The target is a leucine-rich repeat domain-containing protein from Eubacteriales, possibly a single domain of it: MEIGQVDTIDQEAFINCKKLKRVSIQTGTVTIWDRAFSGCSALEKVEIGANVKAIKARAFQGCTSLSTLKLPDTVFEIGQSAFANCPELKQVVMPADLQTIGTGSFGKGVLFSTSFRGALSKSGI

The starting binder is a 120-residue nanobody: QVQLQESGGGLVQAGGSLRLSCAASGSLSNLELEGWYRQAPGKQRELVAAILGNGLLLYANSVKGRFTISRDNAANTVYLQMNSLKPEDTAVYYCNVRLRVGPRLSEDYWGQGTQVTVSS

Structure prediction before any mutation:
């Protein structure tokens, strides 16, 4: 599936699309909203377009087949549980400009900070 | 209590390699993350590489393809293999272990830091 020429992929836009195997998010998309691809259990590969800045809460939660993920350097926000329950992900390269990373973004119980340690809360730098 | 001891830092020419080690004393129960941060003069401390409790490896963009994090469970030691080193990699490198101690509470443990200097 190619998703192009839209500002956003809205909240729950593809929630529980069990037959979706591949997604290419084209130029123009800036925000992938809450739970946009949550429960896409057959989704194996996601190509995230170079204009995406934010991946919101639970956007890819439960993408249990997701093994190929490349985050563009434009991403500065990864929301709470965005990639929770993605057991086939083996490694992730963090975007160069990442400023915000939510609780459990790569799994339940994982808390970590990016380059702004001591200032990383949703209410502070 | 967990105590962390880093070793392996030093001076190296650009293009060279170093291997950092972080030996942990104590039990690593409820491990959320173990890994390496670095801080260069005038910059904020940043995550370099980590192994999450679920086994996922995370790498900073600046080190992709050059650094490899690994763990030796028998030695209770985490390694950072640093290849193709650049002057921009010059920093103090800190080992970190984060343990979950409550439903929304984690504790960080830090090593003393080891200096890595990459000359051109």
């Amino acid at each position: 599936m190619e998703i192009g020429q839209v500002d956003t992929i809205d909240q729950e836009a593809f929630i529980n699309c069990k037959k979706l195997k591949r997604v290419s998010i084209q130029t123009g998309t800036v925000t992938i909203w809450d739970r946009a691809f949550s429960g896409c259990s057959a989704l194996e590969k996601v190509e995230i377009g170079a204009n995406v800045k934010a991946i919101k809460a639970r956007a890819f939660q439960g993408c249990t087949s997701l093994s190929t993920l490349k985050l563009p350097d434009t991403v500065f926000e990864i929301g709470q549980s965005a990639f929770a329950n993605c057991p086939e992900l083996k490694q992730v390269v963090m975007p160069a400009d990442l400023q915000t990373i939510g609780t459990g973004s790569f799994g339940k119980g994982v808390l970590f900070s990016t380059s702004f340690r001591g200032a990383l809360s949703k209410s502070g730098i | 209590q967990v105590q962390l001891q880093e070793s392996g830092g030093g001076l190296v020419q650009a293009g060279g390699s170093l291997r950092l080690s972080c030996a942990a004393s104590g039990s690593l129960s409820n491990l959320e993350l173990e890994g390496w941060y670095r801080q260069a003069p005038g910059k904020q401390r940043e995550l370099v590489a980590a192994i999450l409790g679920n086994g996922l490896l995370l790498y900073a963009n600046s080190v992709k393809g050059r650094f490899t994090i690994s763990r030796d469970n028998a030695a209770n030691t985490v390694y950072l293999q640093m290849n193709s080193l650049k002057p921009e990699d010059t920093a103090v490198y800190y080992c970190n272990v984060r343990l979950r101690v409550g439903p929304r509470l984690s504790e960080d443990y830090w090593g003393q830091g080891t200096q890595v200097t990459v000359s051109s």

Residues are numbered sequentially along each chain, not by an antibody scheme. The site includes a target strand, Q91 to V93, which pairs with the backbone of the binder's CDR2, and a target loop, F106 to R117, rich in phenylalanines. All structures and binding outcomes here come from computation, not measurement. Each variant is made from the baseline, the best design so far.

## Y59A

Binder Y59 forms backbone hydrogen bonds with target V92 and M94. Is Y59A a gain or a loss for predicted binding?

Seemingly a large loss, so the starting design stays. Alanine keeps both bonds, but the pose shifts. A larger side chain may help seat this stretch against the target.

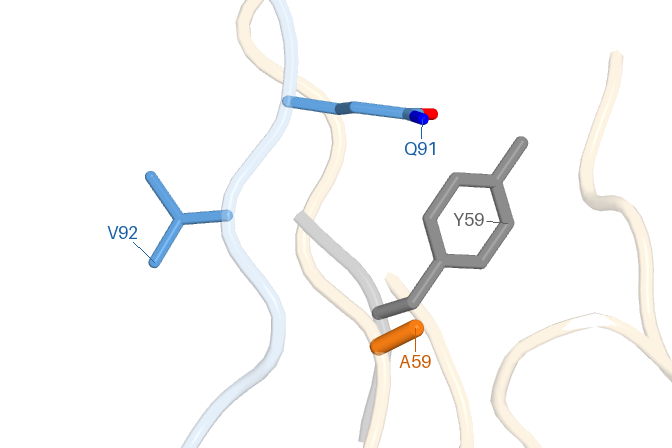
Y59A near target Q91 and V92, with the old side chain gray, the new one orange and target residues blue. Here and below, any dashes link polar atoms that lie close in one sampled model; the text goes by what most predictions agree on, which may be fewer bonds.

## G53Y

Binder G53, in CDR2, has no lasting contact with the target. Would G53Y be a step backward?

No, a predicted step forward, and it becomes the baseline. Tyrosine lies against target G107, K108 and V110 and hydrogen-bonds to the K108 backbone. The pose shifts and binder L56 loses target V92, but covering more of the loop probably outweighs that.

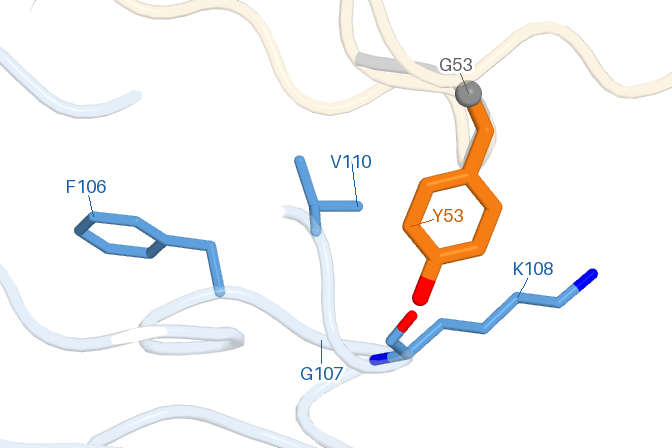
G53Y beside target F106, G107, K108 and V110.

## Y53E, L57N and L58V

In CDR2, Y53 covers the target loop, L57 pairs with the backbone of target K90 and V92, and L58 touches target V92, F106 and F112. Would Y53E, L57N and L58V leave modelled binding unaffected?

No, it would drop, and the baseline stands. E53 trades the ring's packing for a salt bridge with target K108, N57 keeps the pairing, and V58 exchanges target F106 for M94. Reduced hydrophobic packing is a plausible cause, though no edit is isolated.

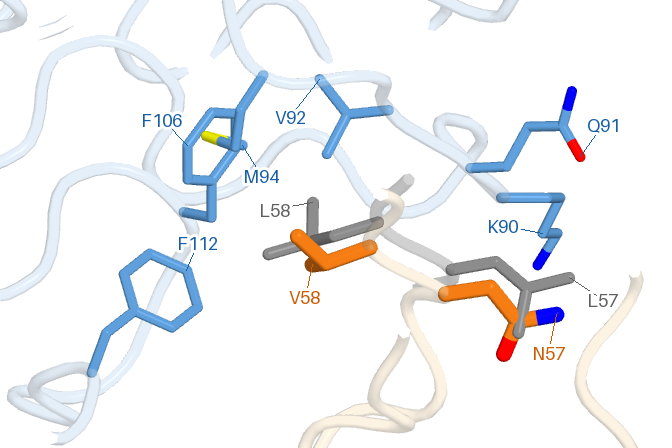
L57N and L58V among target K90, V92, M94, F106 and F112.

## L56F

Binder L56, in CDR2, nestles among target L89, K90, Q91 and F106. Does L56F weaken or strengthen the predicted association?

It weakens it greatly and is dropped. No reliable pose emerges, so new contacts are unknown. A rigid ring may be too large for this space.

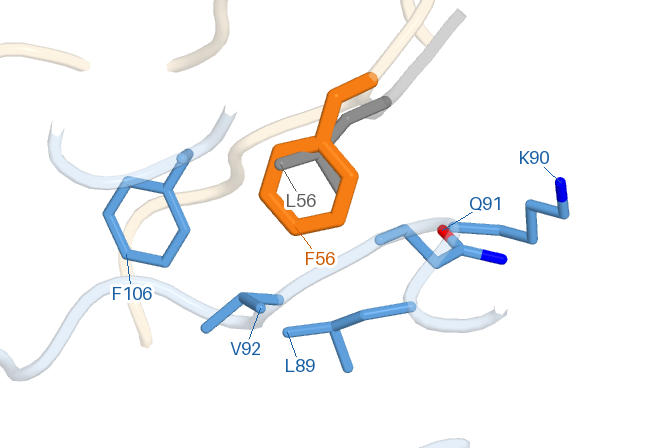
L56F beside target L89, K90, Q91 and F106.

## L58I and Y59L

Binder L58 touches target V92, F106 and F112, while Y59 rests on target Q91 and pairs with V92 and M94. Are L58I and Y59L together a gain or a loss?

A computed gain, and both join the baseline. I58 meets target M94 in place of V92 and keeps both phenylalanines, while L59 preserves the tyrosine's contacts. Position 59 evidently needs no ring. Isoleucine may fit the hydrophobic patch better, but the credit cannot be divided.

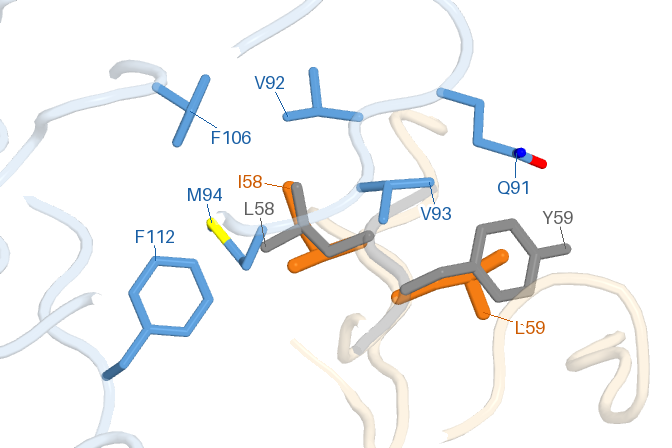
Y59L and L58I with target Q91, V92, M94, F106 and F112.

## Y53H and N96Y

Binder Y53 lies on target G107, K108 and V110, whereas N96, in CDR3, has no stable contact. Would Y53H with N96Y set this binder back?

Yes, predicted binding worsens, and neither is kept. H53 hydrogen-bonds to the target K108 backbone but lacks the tyrosine's packing, and Y96 finds no partner. The pose shifts, and binder L47 and I58 lose target F112 while binder L59 gains target V93. The smaller ring may cover the loop poorly, though Y96 could act indirectly.

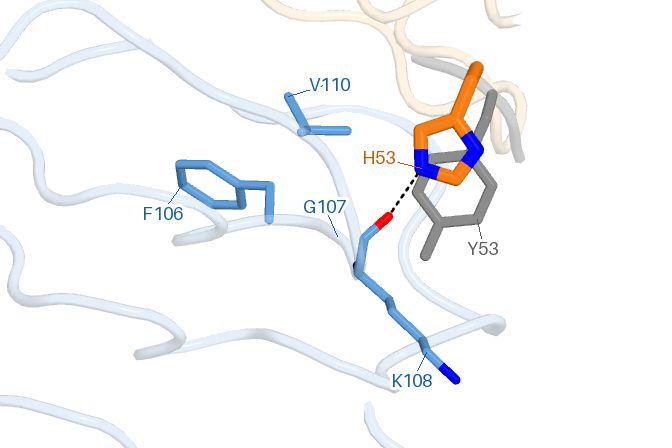
Y53H beside target F106, G107, K108 and V110.

## L56I and L59Y

Binder L56 contacts target L89, K90, Q91 and F106, and L59 runs along the target strand. Is it true that L56I with L59Y would leave predicted binding unchanged?

No, it would fall, so the baseline holds. I56 only grazes its neighbours, while Y59 keeps the leucine's contacts. Binder L33 loses target F112, although N54 and I58 gain contacts. Looser packing at position 56 seems a likely contributor.

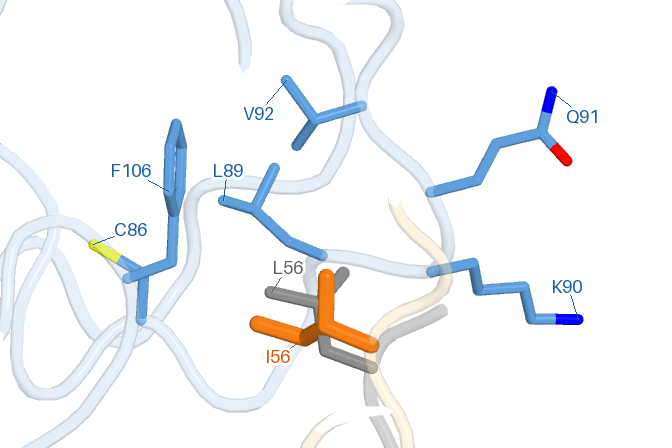
L56I among target L89, K90, Q91, V92 and F106.

## N54M and N96Q

Binder N54, in CDR2, just brushes target F106, and N96 has no regular partner on the target. Does N54M with N96Q weaken or strengthen the modelled association?

It weakens it sharply, and both are discarded. The variant cannot be placed with confidence, and the sparse original contacts do not explain the loss.

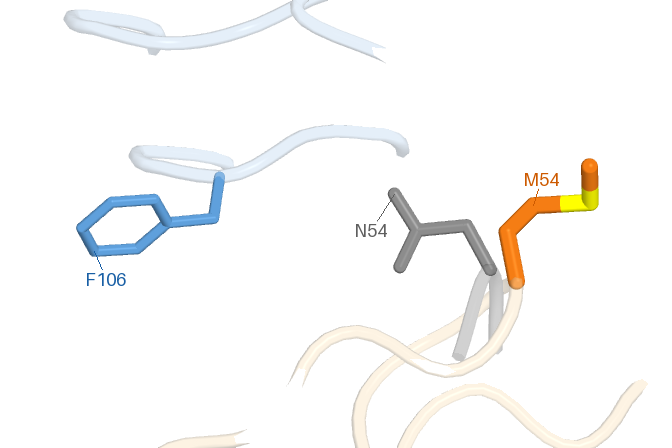
N54M near target F106, with the variant laid onto the baseline's pose.

## I58W and D108N

Binder I58 sits against target M94, F106 and F112, while D108, in CDR3, makes no persistent contact. In your view, is I58W with D108N a gain or a loss?

A heavy predicted loss, leaving the baseline in place. There is no dependable pose. Tryptophan probably overcrowds the patch, though D108N may contribute.

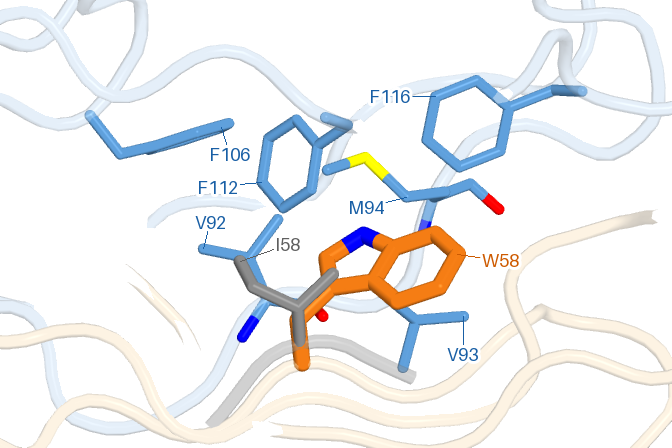
I58W overlaid on the baseline's pose, near target M94, F106, F112 and F116.

## I58F

Binder I58 has two aromatic partners, target F106 and F112, alongside M94. Would I58F alone be a step backward?

Yes, computed binding worsens greatly, and isoleucine stays. Again no trustworthy pose appears. Aromatic neighbours do not guarantee room for another ring, and this space seems sized for an aliphatic side chain.

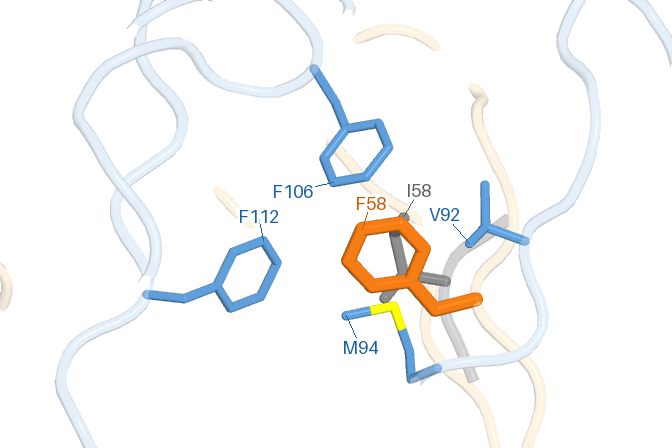
I58F among target V92, M94, F106 and F112.

## L56I

Binder L56 fits against target L89, K90, Q91 and F106. Would L56I alone, a swap between isomers, leave expected binding unaffected?

No, it would drop, so leucine remains. I56 retains only target L89. Binder E32 loses target V110, though binder N54 gains a hydrogen bond to the target F106 backbone. Branching nearer the backbone probably spoils the fit, and this edit lowers predicted binding even without L59Y.

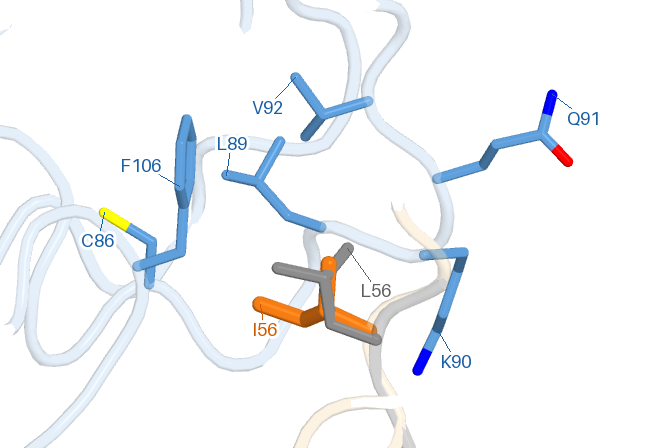
L56I with target C86, L89, K90, Q91 and F106.

## L33F, R98K and S106E

Binder L33, in CDR1, touches target F112. In CDR3, R98 hydrogen-bonds to the target L111 backbone, and S106 has no consistent contact. Do L33F, R98K and S106E weaken or strengthen the predicted association?

They strengthen it, and all three enter the baseline. F33 and K98 both lean on target F112, the arginine's bond is gone, and E106 skims target L111. Binder framework residue Q44 now reaches target F116 and R117, and binder L52 meets target F106. Broader packing along the loop may explain the gain, which cannot be assigned to one edit.

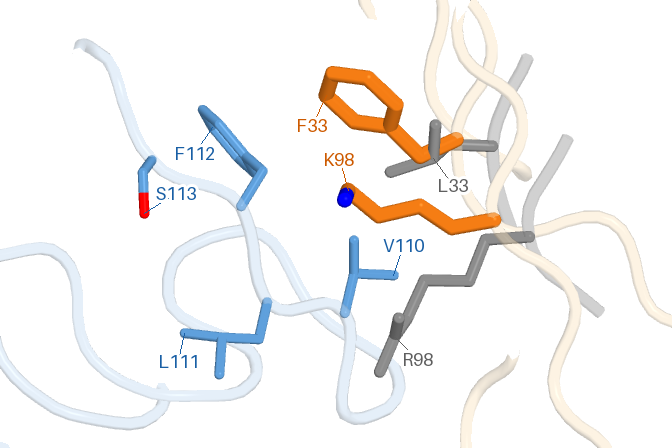
L33F and R98K beside target V110, L111, F112 and S113.

## Y53S, L56N and L59Y

Binder Y53 covers target G107, K108 and V110, L56 contacts target L89 through V92 and F106, and L59 pairs with the strand. Do Y53S, L56N and L59Y add up to a gain or a loss?

A large loss in the prediction, with no credible pose, and none is retained. Small polar residues at 53 and 56 probably strip away two areas of packing. Tyrosine at 59 pairs normally in earlier designs, making it a weaker suspect.

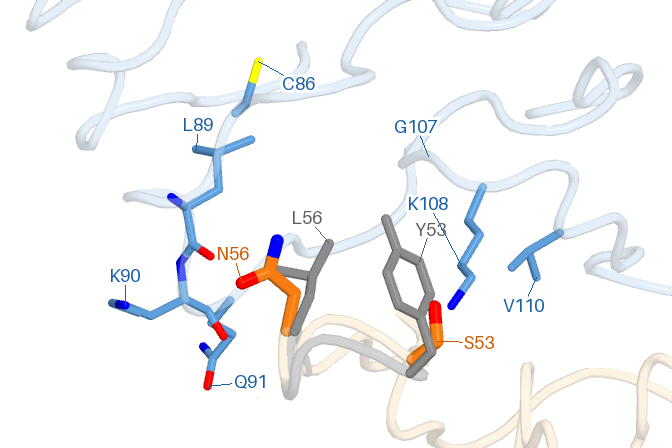
L56N and Y53S overlaid on the baseline's pose, near target L89, K90, Q91, G107, K108 and V110.

## F33V and L52W

Binder F33 rests on target F112, and L52, in CDR2, touches target F106 and F112. Would F33V with L52W be a step backward?

Yes, modelled binding is much worse, and the baseline is unchanged. V33 loses steady contact, and W52 keeps only F106. The pose shifts, parting binder Y37 from target S113 and binder Q44 from target F116 and R117. Losing the hold on F112 may unseat the rest of the loop, through either edit or both.

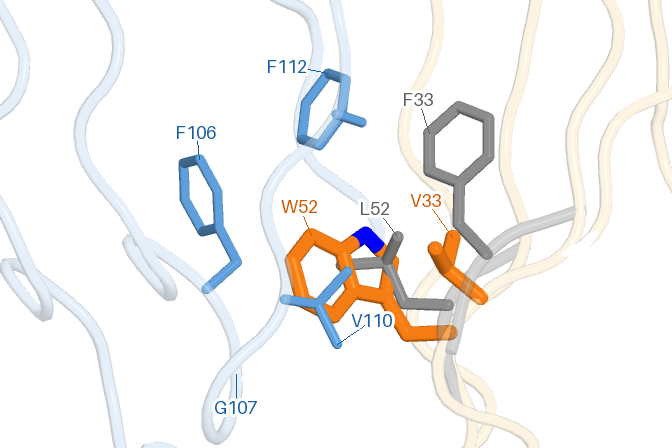
L52W and F33V near target F106, G107, V110 and F112.

## E32N and L57P

Binder E32, in CDR1, touches target V110, and L57 forms backbone hydrogen bonds with target K90 and V92. Is it true that E32N with L57P would leave predicted binding unaffected?

No, it would drop steeply, and neither is adopted. The pose is too uncertain to read. Proline lacks a backbone amide hydrogen, so it likely breaks the strand pairing, although E32N is not tested separately.

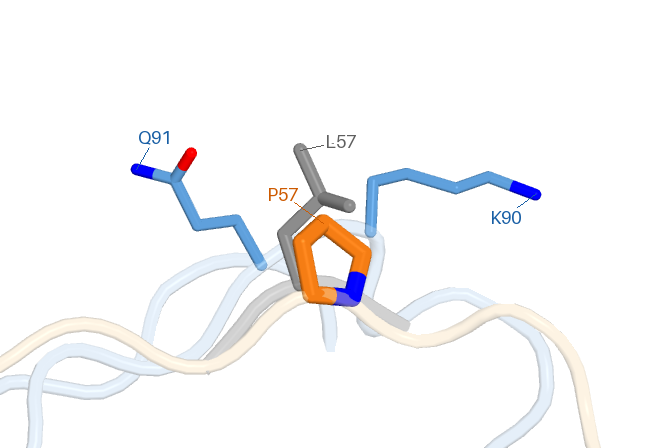
L57P beside target K90 and Q91.

## The resulting design

The best design carries L33F, G53Y, L58I, Y59L, R98K and S106E, and is predicted to bind far better than the start: QVQLQESGGGLVQAGGSLRLSCAASGSLSNLEFEGWYRQAPGKQRELVAAILYNGLLILANSVKGRFTISRDNAANTVYLQMNSLKPEDTAVYYCNVKLRVGPRLEEDYWGQGTQVTVSS

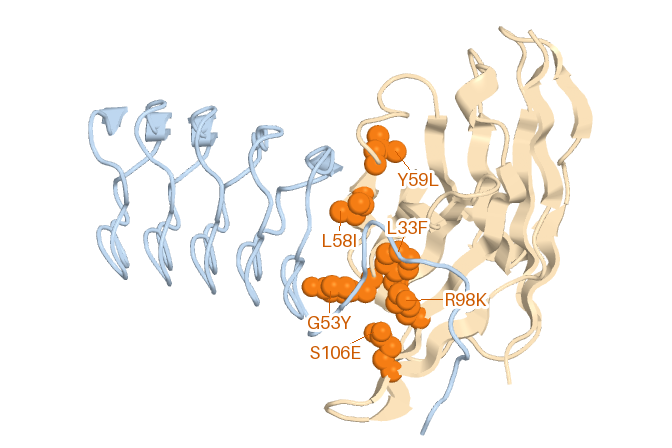
The whole final complex, with the target pale blue, the binder pale orange and side chains that differ from the start as orange spheres.

The predictions favor a binder whose backbone at 57 and 59 pairs with target K90, V92 and M94, with closely fitted hydrophobic side chains around it: leucine at 56, isoleucine at 58 and something larger than alanine, such as leucine, at 59. Tyrosine is favored at 53 to cover target G107, K108 and V110. Binder F33, L52 and K98 gather around target F112, though they are tested only in combinations. Framework residues Y37, Q44, R45, L47 and W110 extend the modelled interface along target S113 to R117.

The predictions argue against rings at binder 56 or 58, isoleucine at 56 and alanine at 59. With less certainty, because the edits come in groups, they also disfavor smaller or charged residues at 53, proline at 57 and changes that pull the binder away from target F112.